Side-chain swaps in a nanobody against ribosome-binding factor A

The target is ribosome-binding factor A from Carboxydothermus hydrogenoformans: MRVLASHKHERTAQAIKEAVAAIISREVKDPRLGFVSVTKVDLARDLSQAKIYISVYGSEEDKKNSFIALNSAKGFIKGELASRVRLRIMPELYFVEDPSIEYGARIMEILEGLKKEAGENESES

The starting nanobody, numbered sequentially rather than by an antibody scheme: QVQLQESGGGLVQAGGSLRLSCAASGSISSIVKAGWYRQAPGKEREFVAAIYSDGTTNYADSVKGRFTISRDNAKNTVYLQMNSLKPEDTAVYYCAVPLKNDPSTVYWGQGTQVTVSS

Folding the sequences together gives this model.
């Protein structure tokens, strides 16, 4: 049923998020990899691809090095993911920068500034 | 809730040593990876060192050979032994820990000041 398929899709995306976060934190030991958080997984409906949103800590150089390490480890991560999440097909993984962890308070600050410039009570998000 | 407490910072002359500690408390099942970052005034926070549960370690190039990260799993504590300190090591040092039961989240301590005088 369509509703059951939608709930399964959401559970699958969440399972991928949790598994990838664990693999990165425990198993990817590349010296270029710093500390990262997996903030979101955007899984294609046909399972062809998954965008893995990563918030990376440190200097700009640390962030660049962490993405190099993650992309170098993509094959390893896919292999570990296959043993942890039951998937009909393995999606292509794309690691995408997401500043949301470091920007939580910063995002609210920007939104408050936009409300101020646009006048009273004009925007929320 | 997880709390991280850094200690061991202070003022030291160039060439000296300090040992930093990071004690984890609260709702923790285990530490799978831990590390240290530092931030000098006017600079970005930067990676220093990391240690995994299996003892594997990684270091920034600027500290290799001088700093040693270690852990005591029974005490949920991570250490940073800093030898041959240089004025450029002056910074606030932060402990960082991703948790096993919430590996998508990294927890940070409040930091401990290290000042290296020439």
């Amino acid at each position: 049923m369509r509703v059951l398929a939608s709930h399964k899709h959401e559970r699958t995306a969440q399972a991928i998020k949790e598994a990838v976060a664990a693999i990165i934190s425990r198993e990817v030991k590349d010296p270029r990899l710093g500390f990262v958080s997996v903030t979101k997984v955007d899984l294609a409906r046909d399972l062809s691809q998954a965008k893995i949103y990563i918030s990376v800590y440190g200097s700009e150089e640390d962030k660049k090095n962490s993405f190099i390490a993650l992309n170098s480890a993509k094959g390893f991560i896919k292999g570990e993911l296959a043993s942890r999440v039951r998937l009909r097909i393995m999606p292509e993984l794309y690691f995408v920068e997401d500043p949301s962890i470091e920007y939580g308070a910063r995002i609210m600050e920007i939104l408050e500034g936009l409300k101020k410039e646009a006048g009273e009570n004009e925007s929320e998000s | 809730q997880v709390q991280l407490q850094e200690s061991g910072g202070g003022l030291v002359q160039a060439g000296g040593s300090l040992r930093l500690s990071c004690a984890a408390s609260g709702s923790i099942s285990s530490i799978v990876k831990a590390g240290w970052y530092r931030q000098a005034p006017g600079k970005e926070r930067e990676f220093v060192a990391a240690i995994y549960s299996d003892g594997t370690t990684n270091y920034a190039d600027s500290v290799k050979g001088r700093f040693t990260i270690s852990r005591d799993n029974a005490k949920n504590t991570v250490y940073l032994q800093m030898n041959s300190l240089k004025p450029e090591d002056t910074a606030v040092y932060y402990c960082a820990v991703p948790l096993k039961n919430d590996p998508s989240t990294v927890y940070w301590g409040q930091g401990t000041q290290v000042t290296v005088s020439s």

All structures and binding outcomes here are computed, not measured.

Problem: What does D54→Y, in the binder's CDR2, do to binding?

Solution: It is predicted to impair binding severely. D54 forms a salt bridge with the target's K29, and with tyrosine there the model finds no reliable pose. Losing the negative charge is the likely cause. The starting design remains the current lead.

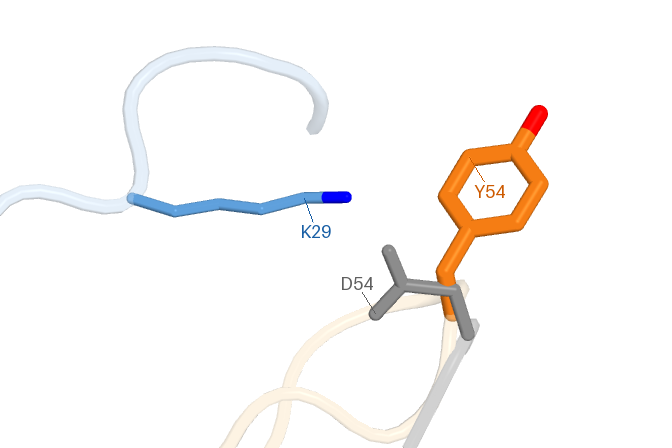
D54→Y beside target K29, with the old side chain gray, the new one orange and the target blue. The close-ups each come from a single predicted structure, whose polar contacts are dashed; the text goes by what most predictions agree on, which may be fewer bonds.

Problem: What is the expected affinity change for G35→W in CDR1?

Solution: A large decrease. The binder's G35 just grazes the target's F35, and the tryptophan variant cannot be placed with confidence. Glycine has no side chain, so a double ring may fill space the target needs.

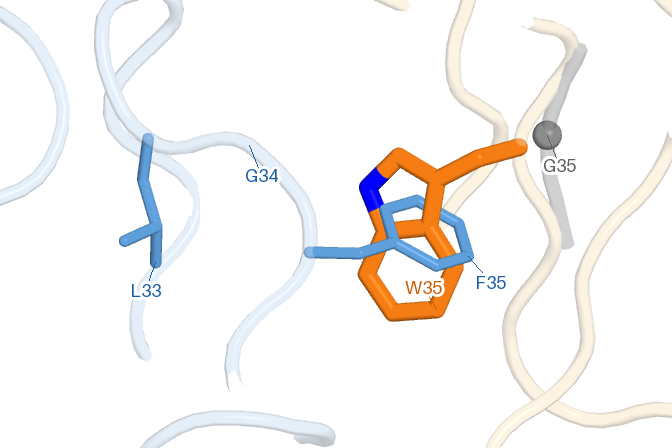
G35→W with target L33, G34 and F35.

Problem: Does G35→I improve binding?

Solution: No, it is a large predicted regression. The light touch on target F35 again gives way to an uncertain pose. Isoleucine is smaller than tryptophan, but it branches near the backbone and is probably still too bulky.

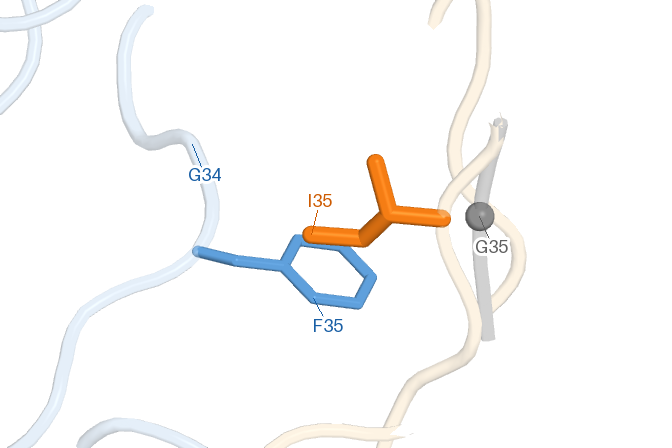
G35→I with target G34 and F35.

Problem: In what direction, if any, would V106→L in CDR3 move binding?

Solution: Downward, in the model. Both side chains rest against target F35 and Y57, but the binder's K100 loses its backbone hydrogen bond to target R26. The longer leucine may nudge the loop out of position.

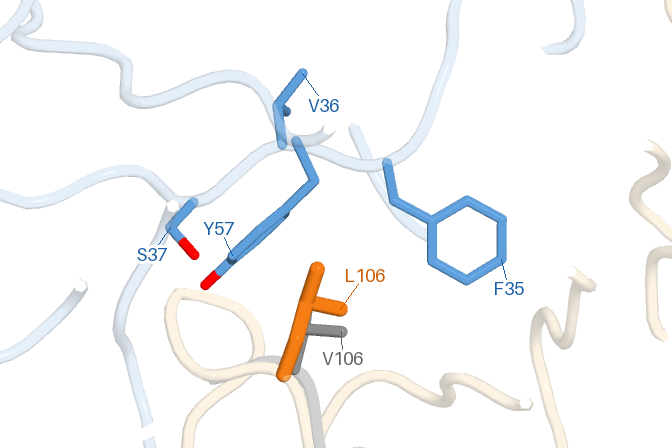
V106→L with target F35, V36, S37 and Y57.

Problem: Is T56→I in CDR2 affinity-enhancing, affinity-reducing or neutral?

Solution: Strongly affinity-reducing, by prediction. T56 lies against target K29, while the isoleucine variant has no dependable pose. Isoleucine keeps threonine's branching but is larger and lacks its hydroxyl, which may suit this charged neighborhood poorly.

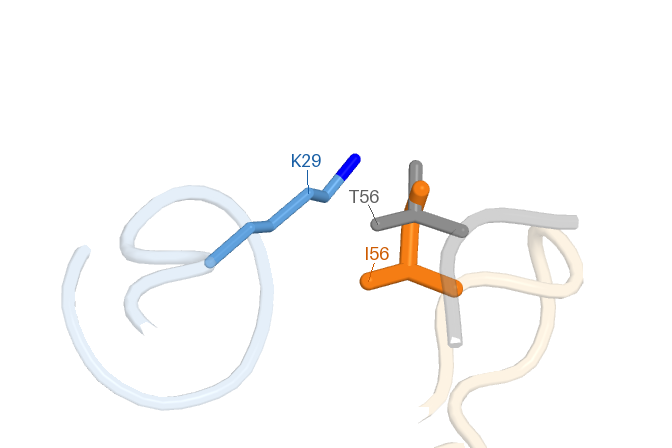
T56→I beside target K29.

Problem: How would K33→S in CDR1 change engagement with the target?

Solution: It greatly weakens modelled engagement. K33 hydrogen-bonds to the backbone of target G34 and lies along target F35. Serine is probably too short for either job, and no convincing complex emerges.

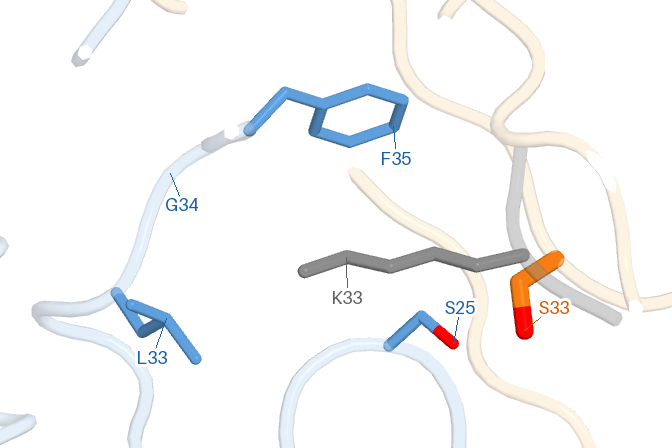
K33→S with target S25, L33, G34 and F35.

Problem: What does T56→N do to binding?

Solution: It sharply impairs predicted binding. Where threonine meets target K29, asparagine leaves the pose unresolved. Since both a polar and a nonpolar replacement fare badly, threonine's particular size and shape may be what matters.

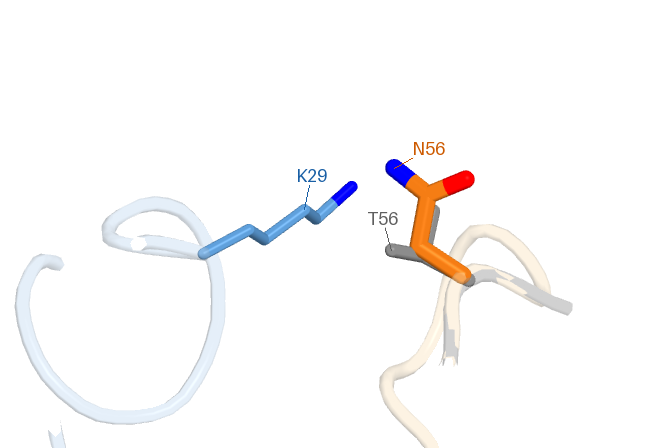
T56→N beside target K29.

Problem: What affinity change is expected for P98→L in CDR3?

Solution: A large predicted increase, and this variant becomes the current lead. Leucine, like proline, sits against target F35, but the contacts around it shift. The binder's S104 trades its backbone hydrogen bond to target S37 for a backbone-to-backbone bond with target V38, and the backbone of binder V106 now bonds to S37.

Meanwhile, binder K100 loses its hydrogen bond to target R26 and sits near that residue's like charge. Removing proline's rigid ring plausibly lets CDR3 settle along the target's strand, outweighing those costs.

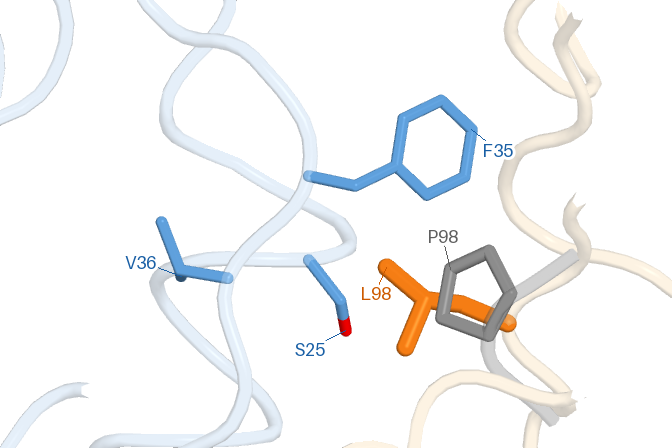
P98→L with target S25, F35 and V36.

Problem: Does adding N58→R in CDR2 improve on the current lead?

Solution: No, the model shows a regression. Both residues contact target P31, so the contacts do not explain the drop. A positive charge near target K29 may be unwelcome.

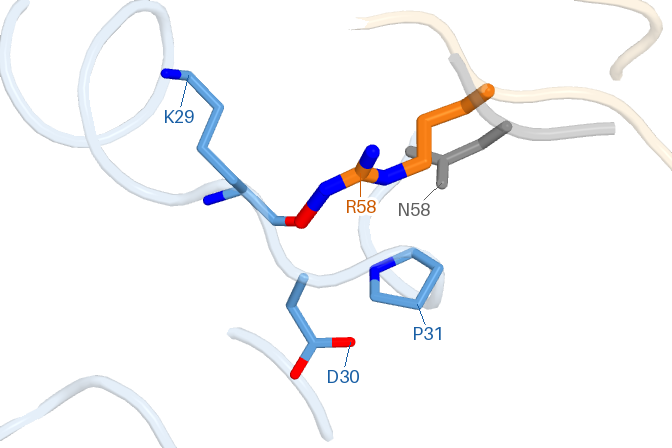
N58→R with target K29, D30 and P31.

Problem: Which way, if at all, would G35→Y move binding?

Solution: Steeply downward, by prediction. Glycine's faint contact with target F35 is replaced by no trustworthy pose. Even with L98 in the binder, there seems to be no room for a ring here.

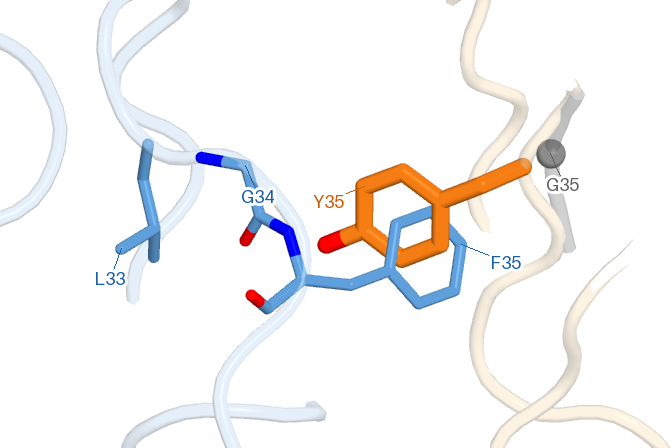
G35→Y with target L33, G34 and F35.

Problem: Does G35→M count as affinity-enhancing, affinity-reducing or neutral?

Solution: It is computed to be strongly affinity-reducing. Methionine is flexible and unbranched, yet it too leaves the docking uncertain. That suggests the spot beside target F35 rejects bulk of many shapes.

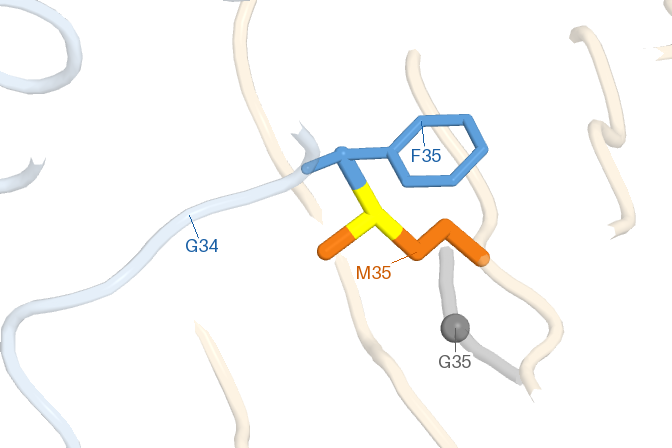
G35→M with target G34 and F35.

Problem: How would A34→G in CDR1 change the binder's engagement?

Solution: It strengthens predicted engagement, and the swap joins P98→L in the current lead. Alanine and glycine both only brush target F35, but binder V106 gains packing against target S37. The benefit may be indirect, with a smaller, more flexible residue letting its neighbors settle.

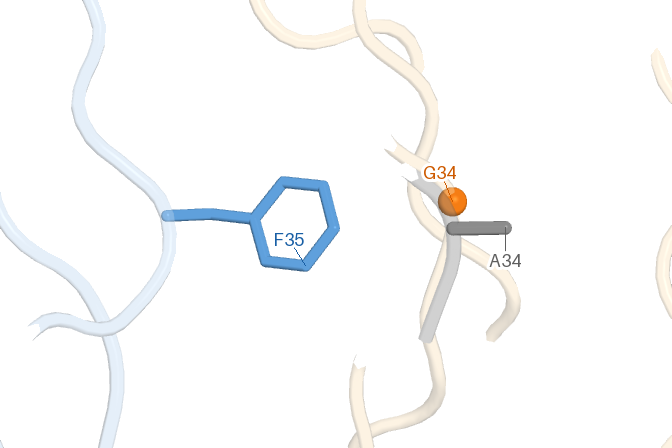
A34→G beside target F35.

Problem: What does Y52→Q in CDR2 do to binding?

Solution: It leaves predicted binding about the same. Y52 presses against target S25, R26 and K29 and hydrogen-bonds to the backbone of target V28. Glutamine gives up the packing but bonds to the backbones of both S25 and V28, apparently an even trade. The current lead keeps tyrosine.

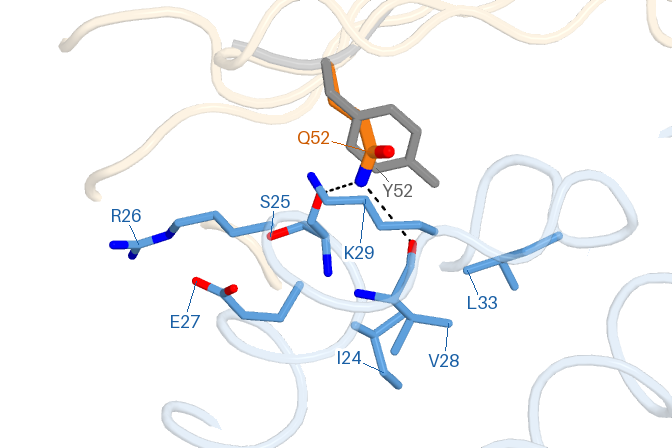
Y52→Q with target residues I24 through K29 and L33.

Problem: What is the expected affinity change for Y52→F?

Solution: None to speak of, so tyrosine stays. Phenylalanine retains the packing against target S25, R26 and K29 but has no hydroxyl to bond with V28. Together with the glutamine variant, this suggests that either ring packing or hydrogen bonding can serve here.

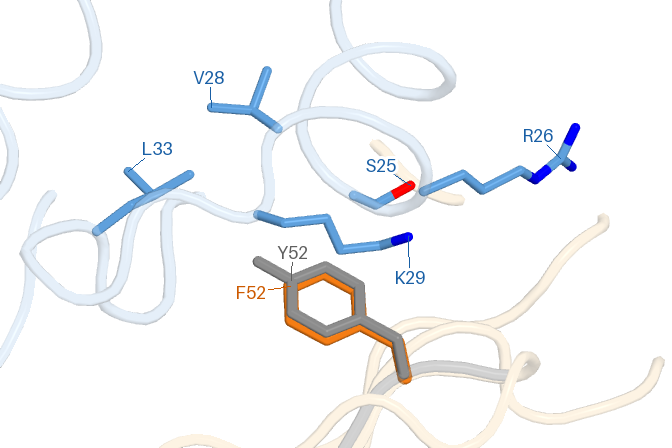
Y52→F with target S25, R26, V28, K29 and L33.

Problem: Is G34→Y in the binder an improvement?

Solution: No, it is a predicted regression. Despite its size, tyrosine only skims target F35, as glycine does. Binder V106 loses its packing against target S37, although binder S104 regains a backbone hydrogen bond to that residue. This fits the idea that a small residue at position 34 helps CDR3 sit well.

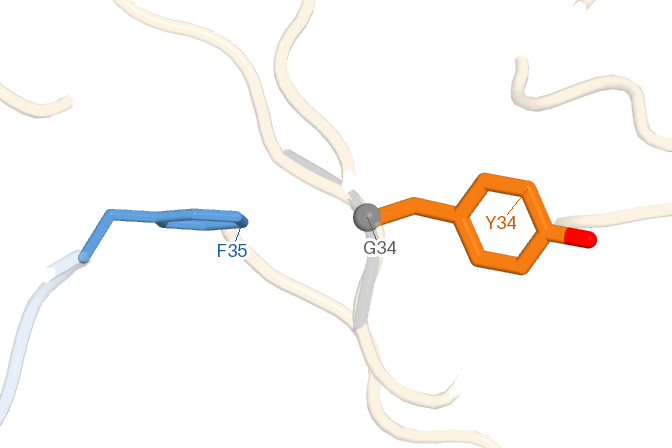
G34→Y beside target F35.

The best design overall is P98→L + A34→G, which has a confidently modelled interface and is predicted to bind far better than the start: QVQLQESGGGLVQAGGSLRLSCAASGSISSIVKGGWYRQAPGKEREFVAAIYSDGTTNYADSVKGRFTISRDNAKNTVYLQMNSLKPEDTAVYYCAVLLKNDPSTVYWGQGTQVTVSS

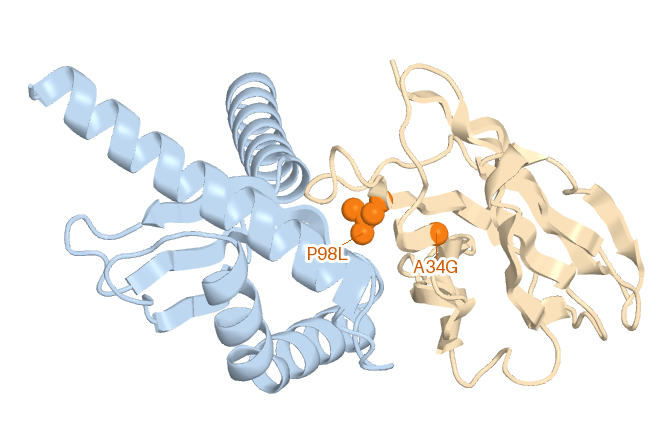
The whole final complex, with the target pale blue, the binder pale orange and the changed positions, P98→L + A34→G, as orange spheres.

The predictions favor a binder that surrounds the target's F35, here with K33, Y37, A96, L98 and V106, while Y37, V106 and W108 also cover the target's Y57. In CDR3, they prefer leucine to proline at 98 and valine to leucine at 106, with the loop's backbone bonding to target S37 and V38. In CDR1, they favor lysine's reach at 33, followed by glycines at 34 and 35.

In CDR2, they favor a negative charge at 54 and a compact threonine at 56, both facing target K29, while position 52 accepts tyrosine, phenylalanine or glutamine. The binder changes to avoid are bulk at 34 and especially 35, a short serine at 33, tyrosine in place of D54, isoleucine or asparagine at 56, and arginine at 58.